Point mutations in a minibinder against a Pseudomonas DUF4265 protein

The target is a DUF4265 domain-containing protein from Pseudomonas.

Target sequence: MAPHSPSELRKLVFELVPDEDDYPPVASEAIWGIRLGPSEYRLDNTPWYVYGASKGDVVTAVARDGELIAKCVVRQGGHSTLRVYAEGDARKAKVVREITRRGGVCSVSSKCSLFAVDIPPDVAFAAIDDYLSGAVEDGEVEYEDACLQHPGIDRERVLECLSLPTLADIVAK

Starting binder sequence: MKKVTVIARFLSDDEDEFVVIVNEDGEISEFEVNSFKEIEDIADEYLDDPNWNVKIFSPEGKLVGVVPRLPR

Computed backbone of the complex, before any changes:
Amino acid sequence: MAPHSPSELRKLVFELVPDEDDYPPVASEAIWGIRLGPSEYRLDNTPWYVYGASKGDVVTAVARDGELIAKCVVRQGGHSTLRVYAEGDARKAKVVREITRRGGVCSVSSKCSLFAVDIPPDVAFAAIDDYLSGAVEDGEVEYEDACLQHPGIDRERVLECLSLPTLADIVAK
Amino acid sequence: MKKVTVIARFLSDDEDEFVVIVNEDGEISEFEVNSFKEIEDIADEYLDDPNWNVKIFSPEGKLVGVVPRLPR
């Protein structure tokens, strides 16, 4: 169930540190959260650049200079997050439709070839992953794991994903 | 205070065809569009909040996509 009022939403700022290749291409990412308590918020949209957090996760945040700065994930919500790079409007549109058909919820902008994929807990991860894997082999897309929470995903893959920079690593800076 | 909402709904399974629904304090406007850019342009026109987020629904009313306002 989505919130009924925009006034329940709070903008959470996730601070990011670009690597030597200038990725991610932004110093921060704003993500909507629903306040659950004094310092706890449930993420209401899918991160594009933050690793280790998905829509539905509960994060802590603290106020700083009029902003809410996200600190760490304290409870996972069961969603997985993938990021897909598809060059060209027609290709991107096709890939978005195929993911949507399989139950994924894509977060898409006309301004770039990157988009984020939310895979809700009740949606089969393998259905989307198998499609994307085939699209990579066909040279249509690149994709990466951002946050893997579904059961049954290969353990080595999950461990490799956990080695990516996390919210805690970024905030500790 | 004026309440404005913008949502979108897919018109077709096989193409990027949408209807964008703008609600201005109960007054409904609908726009048929063929691109994410047009969705973004309508949101920018009607919403004053720079952090808008347009939800996309299936014809059956299920959330199936999002067009967010990305940081610049």
């Amino acid at each position: 169930m989505a919130p009924h009022s925009p006034s329940e939403l709070r903008k959470l700022v996730f601070e990011l540190v670009p690597d030597e290749d200038d990725y991610p291409p932004v110093a921060s990412e704003a993500i909507w959260g629903i306040r659950l308590g004094p310092s706890e918020y449930r993420l209401d949209n899918t991160p594009w650049y933050v690793y280790g957090a998905s829509k539905g996760d509960v994060v802590t945040a603290v106020a700083r200079d009029g902003e809410l700065i996200a600190k760490c994930v304290v409870r996972q919500g069961g969603h997985s997050t993938l990021r897909v790079y598809a060059e060209g409007d027609a290709r991107k549109a096709k890939v978005v439709r195929e993911i949507t058909r399989r139950g994924g919820v894509c977060s898409v902008s006309s301004k770039c070839s990157l988009f984020a994929v939310d895979i809700p807990p009740d949606v089969a991860f393998a259905a989307i992953d198998d499609y994307l894997s085939g699209a990579v082999e066909d040279g249509e897309v690149e994709y990466e794991d951002a946050c893997l929470q579904h059961p049954g995903i290969d353990r080595e893959r999950v461990l490799e994903c956990l080695s990516l920079p996390t919210l805690a690593d970024i905030v500790a800076k | 205070m004026k309440k404005v909402t913008v949502i979108a709904r897919f018109l077709s399974d096989d193409e990027d065809e949408f209807v964008v629904i703008v609600n201005e304090d109960g007054e409904i406007s609908e726009f048929e569009v063929n691109s994410f850019k047009e969705i973004e342009d309508i949101a920018d026109e009607y919403l004053d909040d720079p952090n808008w987020n347009v939800k996309i629904f299936s014809p059956e009313g299920k959330l199936v996509g999002v067009v967010p306002r990305l940081p610049r």

All structures and outcomes described here were computed from models of the binding interface, and none were measured.

1. Glu15→Ser in the binder underperformed the baseline, the starting design, in silico. Glu15 sat in a loop and only grazed the target's Arg97, and with serine the complex could not be modelled confidently. Removing a negative charge near an arginine may have cost some attraction, but such a faint contact explained little.

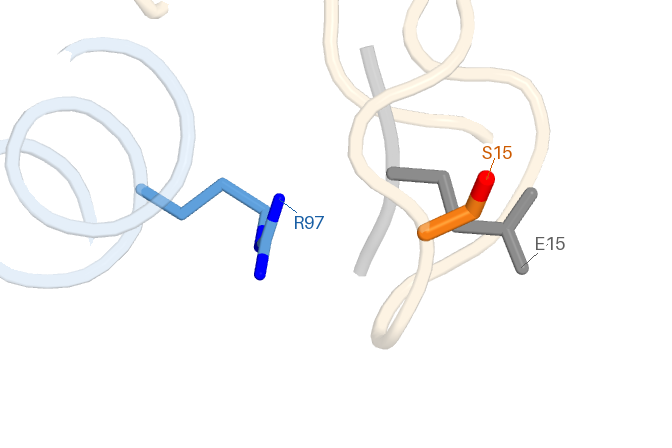
Glu15→Ser near the target's Arg97, with the old side chain in gray, the new one in orange and target residues in blue. Dashes in these pictures mark polar contacts in a single prediction; the text goes by what most predictions agree on, which may be fewer bonds.

2. Val64→Arg was predicted to be damaging. The binder's Val64, on strand 5, had packed against Thr100 in a target helix, while the arginine candidate had no reliable bound position. A long, charged side chain was probably a poor substitute for a compact nonpolar one against the threonine.

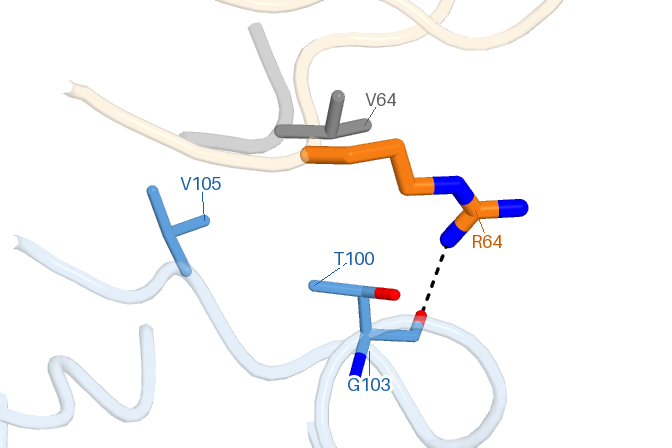
Val64→Arg with the target's Thr100, Gly103 and Val105.

3. Leu63→Ile ranked lower than the baseline. This binder loop residue had only brushed the target's Lys55 and Val105, yet the swap left the binding geometry uncertain. Isoleucine is just as nonpolar but branches closer to the backbone, so shape may have mattered, although the contacts did not show how.

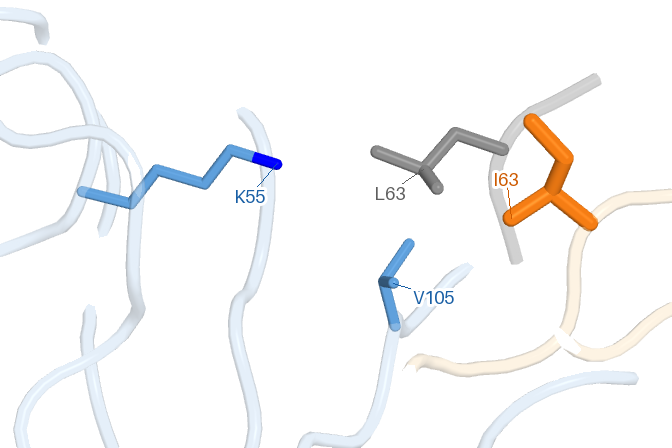
Leu63→Ile with the target's Lys55 and Val105.

4. With Lys37→Thr, predicted binding was much weaker. Lys37, in the binder's helix 1, had made only marginal contact with the target's Ser110, and no convincing complex emerged with threonine. That contact could not account for so large a drop. Threonine is less favorable in helices than lysine, which may have contributed.

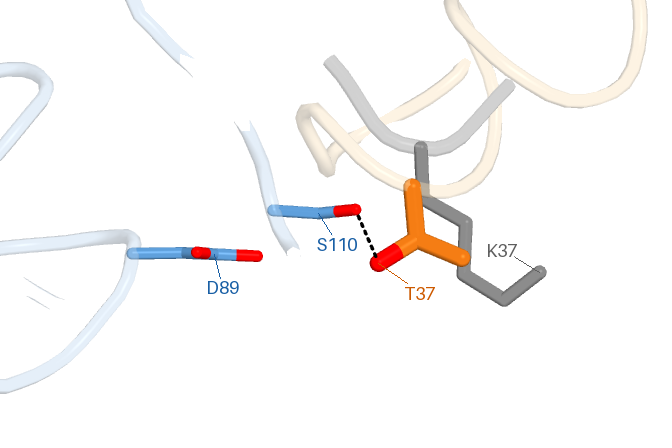
Lys37→Thr with the target's Asp89 and Ser110.

5. Asp16→Glu was predicted to destabilize the complex. From its binder loop, Asp16 had formed a salt bridge with the target's helical Arg97. Glutamate kept the charge but gave no dependable model of the bound state, suggesting that one extra methylene was enough to misplace the carboxylate.

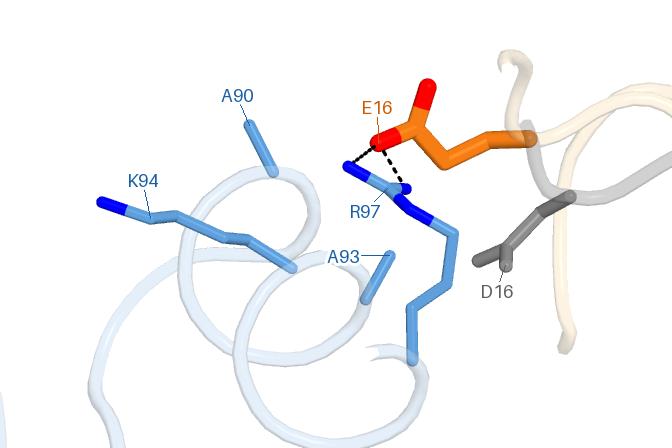
Asp16→Glu with the target's Ala90, Ala93, Lys94 and Arg97.

6. The Glu15→Asp candidate ranked below the baseline. The light touch of the binder's Glu15 on the target's Arg97 gave way to an uncertain placement of the whole binder. Since aspartate preserved the charge, charge loss could not explain both this result and the serine one. Both replacements were shorter, so reach was a more plausible common factor.

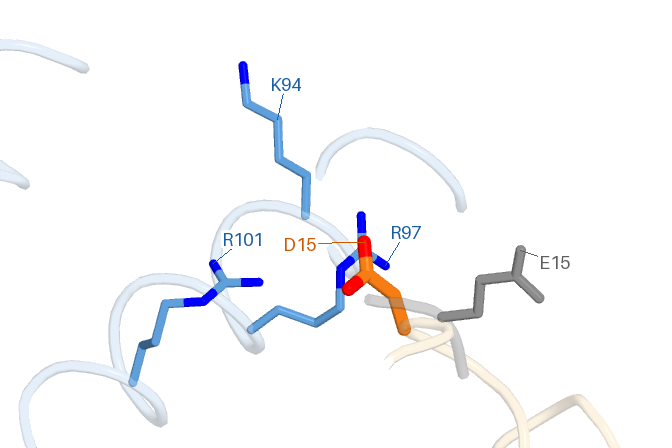
Glu15→Asp, overlaid on the baseline's pose, with the target's Lys94, Arg97 and Arg101.

7. Val66→Ile underperformed in silico. Val66, on the binder's strand 5, had made backbone-to-backbone hydrogen bonds with the target's Cys106 and Val108 and packed on Ser107, pairing one strand with another. The isoleucine candidate could not be placed with confidence. Isoleucine normally suits strands, so the likelier problem was too little room for an added carbon.

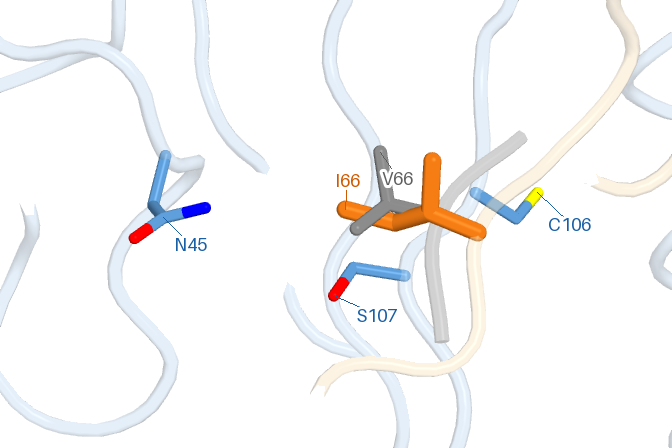
Val66→Ile with the target's Asn45, Cys106 and Ser107.

8. Glu40→Arg was predicted to be severely damaging. Glu40, in the binder's helix 1, had packed against the target's loop residue Ser110 and hydrogen-bonded to both its side chain and its backbone. Arginine yielded no trustworthy pose. It cannot accept hydrogen bonds as a carboxylate does, and its positive charge may also have been repelled by the target's adjacent Lys111.

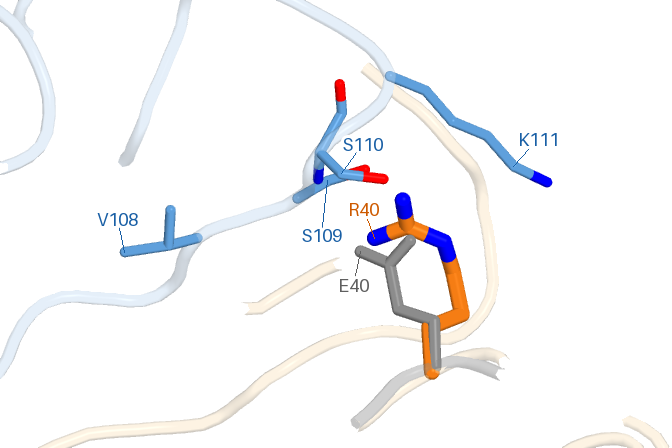
Glu40→Arg, overlaid on the baseline's pose, with the target's Val108, Ser109, Ser110 and Lys111.

9. Predicted binding was weaker with Val67→Phe. The valine, on the binder's strand 5, had scarcely reached the target's Val108, and with phenylalanine the bound arrangement was unresolved. A bulky ring might have disturbed the neighboring strand pairing or the binder's own packing, but the contacts did not settle the cause.

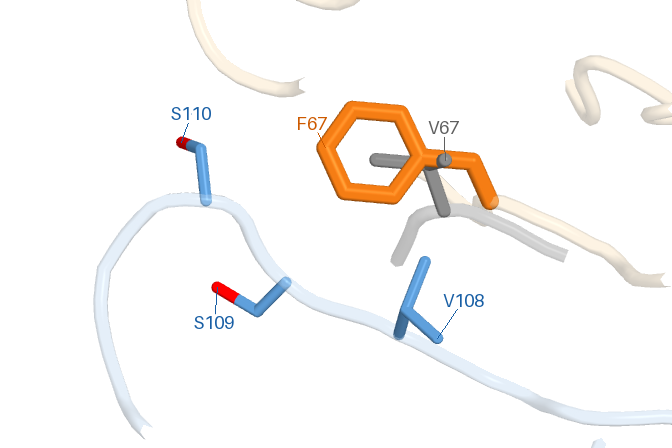
Val67→Phe with the target's Val108, Ser109 and Ser110.

10. Leu63→Lys ranked far below the baseline. The binder's leucine had lain at the fringe of the target's Lys55 and Val105, and lysine, like isoleucine, produced no credible complex. Both results were consistent with a preference for leucine's shape, and a positive charge near the target's Lys55 could explain the larger penalty here.

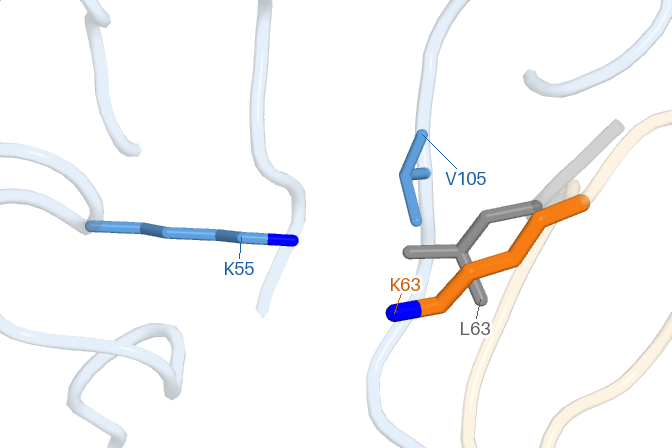
Leu63→Lys with the target's Lys55 and Val105.

11. The Asp14→Asn mutation was predicted to destabilize the complex. Asp14, in a binder loop, had made a salt bridge with the target's Arg101, whereas the asparagine model was too uncertain to assign contacts. The two side chains are nearly the same size, which pointed to the lost charge as the likely cause.

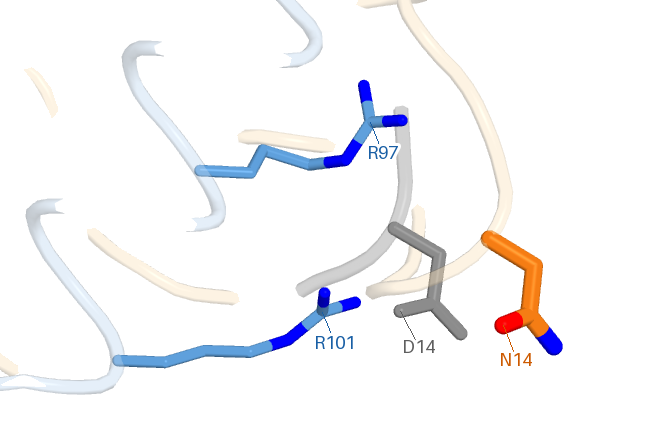
Asp14→Asn with the target's Arg97 and Arg101.

12. Asn51→Asp outperformed the baseline by a wide margin in silico. Asn51, in a binder loop, had packed on the target's Trp32 and hydrogen-bonded to it through the backbone. Aspartate kept that hydrogen bond, packed instead on the target's Lys11 and Ala30, and formed a salt bridge with Lys11. The binder's Asp49 also gained a salt bridge to Lys11, while its Glu15 and Leu63 now packed on the target's Arg97 and Val105, respectively. Adding a charge complementary to the lysine apparently helped seat the wider interface. This candidate became the baseline.

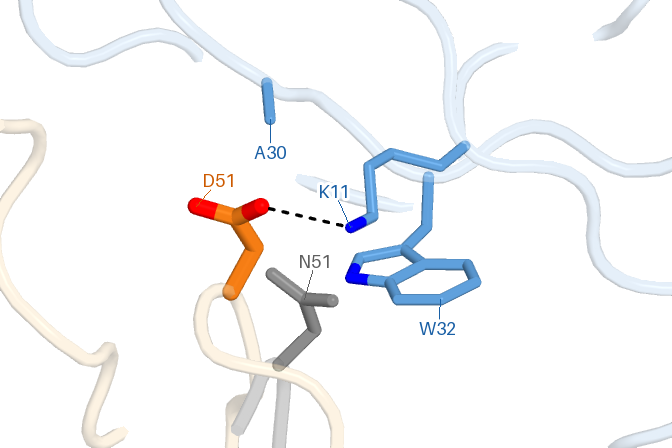
Asn51→Asp with the target's Lys11, Ala30 and Trp32.

13. Lys55→Tyr was predicted to be highly damaging relative to the new baseline. The binder's Lys55, on strand 4, had formed a salt bridge with Asp44 in a target loop. With tyrosine, no well-defined complex was predicted. A neutral aromatic ring cannot supply that ion pair, which probably explained much of the loss.

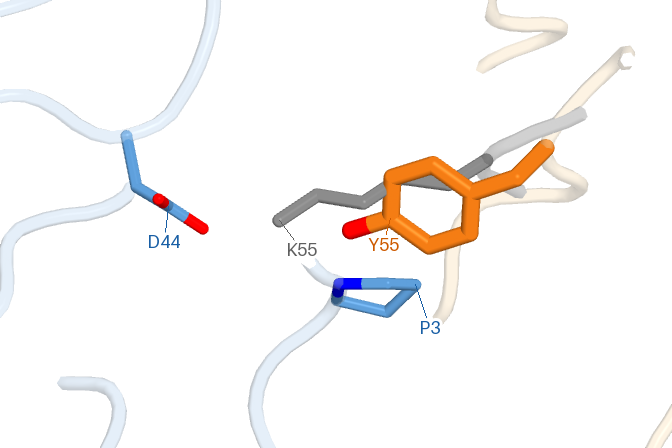
The binder's Lys55→Tyr with the target's Pro3 and Asp44.

14. Pro68→Val was predicted to be advantageous. Pro68, on the binder's strand 5, had packed on the target's Trp48 and Val108. Valine kept the Trp48 contact and made a backbone-to-backbone hydrogen bond with Val108. Unlike proline, valine has a backbone NH and favors strands, so it likely extended the pairing made by the binder's Val66. A salt bridge that the baseline had between the binder's Glu40 and the target's Lys111 was lost, but the mutation was carried forward alongside Asp51.

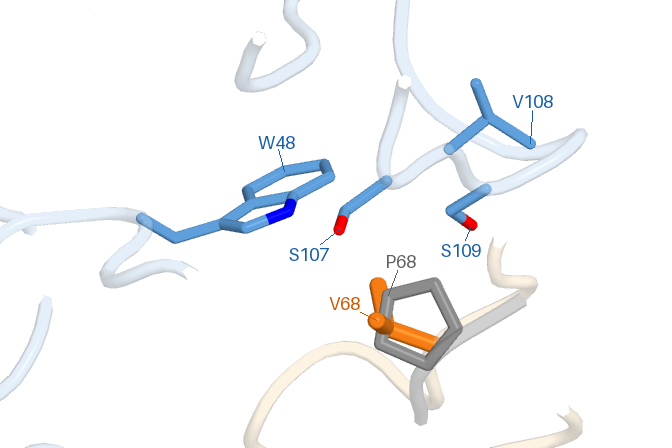
Pro68→Val with the target's Trp48, Ser107, Val108 and Ser109.

15. Phe36→Trp ranked higher than the baseline. In the binder's helix 1, phenylalanine had packed on the target's Val108, and the larger tryptophan reached Val96 as well, presumably covering that nonpolar patch more fully. Along the same helix, Lys37 gained packing on the target's Ser110, Glu40 regained its salt bridge with the target's Lys111, and the binder's Asp44 formed another with that lysine. A hydrogen bond from the binder's Asn53 to the target's Asn45 was lost. The mutation was kept.

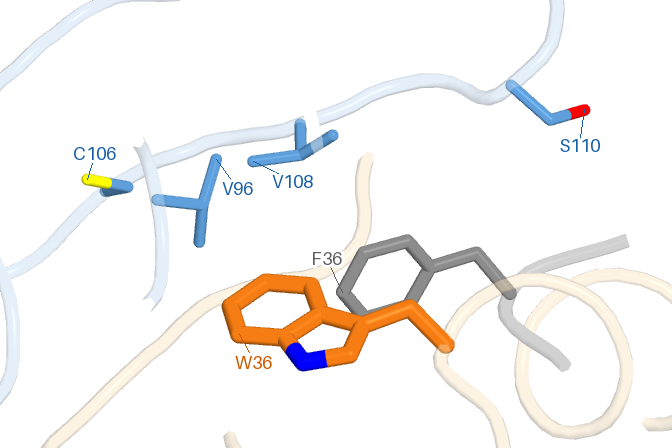
Phe36→Trp with the target's Val96, Cys106, Val108 and Ser110.

The best design combined Asn51→Asp, Pro68→Val and Phe36→Trp. It ranked far higher than the starting binder, and its interface was predicted with confidence.

Final binder sequence: MKKVTVIARFLSDDEDEFVVIVNEDGEISEFEVNSWKEIEDIADEYLDDPDWNVKIFSPEGKLVGVVVRLPR

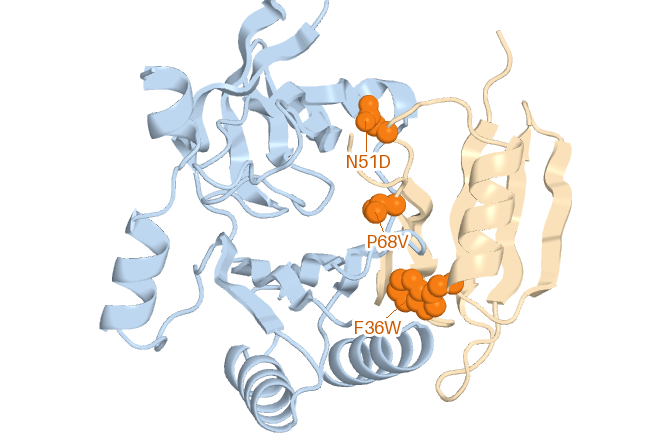
The final complex, with the target in pale blue, the binder in pale orange and the side chains that differ from the start as orange spheres.

The predictions favored a binder that paired its backbone with the target's Cys106–Val108 strand, using valines at binder positions 66 and 68. Nonpolar contacts surrounded this pairing: the binder's Trp36 lay on the target's Val96 and Val108, Leu63 on Val105, Val68 on Trp48, Leu70 on Cys112, and Pro71 on Trp48 and Tyr49. Positions 70 and 71 were not varied.

Around that core, the models favored complementary charges. The binder's Asp49 and Asp51 met the target's Lys11, and its Asp16 met Arg97. The binder's Glu40 and Asp44 paired with the target's Lys111, with Glu40 also hydrogen-bonding to Ser110. In the opposite direction, the binder's Lys55 supplied a positive charge for the target's Asp44.

The predictions argued most strongly against a positive charge at binder position 40 or 63, threonine at 37 and tyrosine at 55. They also disfavored larger side chains at 64, 66 and 67, shorter ones at 15, and a neutral amide at 14, although Asp14's salt bridge was not among the final contacts. Even conservative swaps such as Asp16→Glu and Leu63→Ile ranked lower, so this target appeared to want the right length and shape as well as the right charge.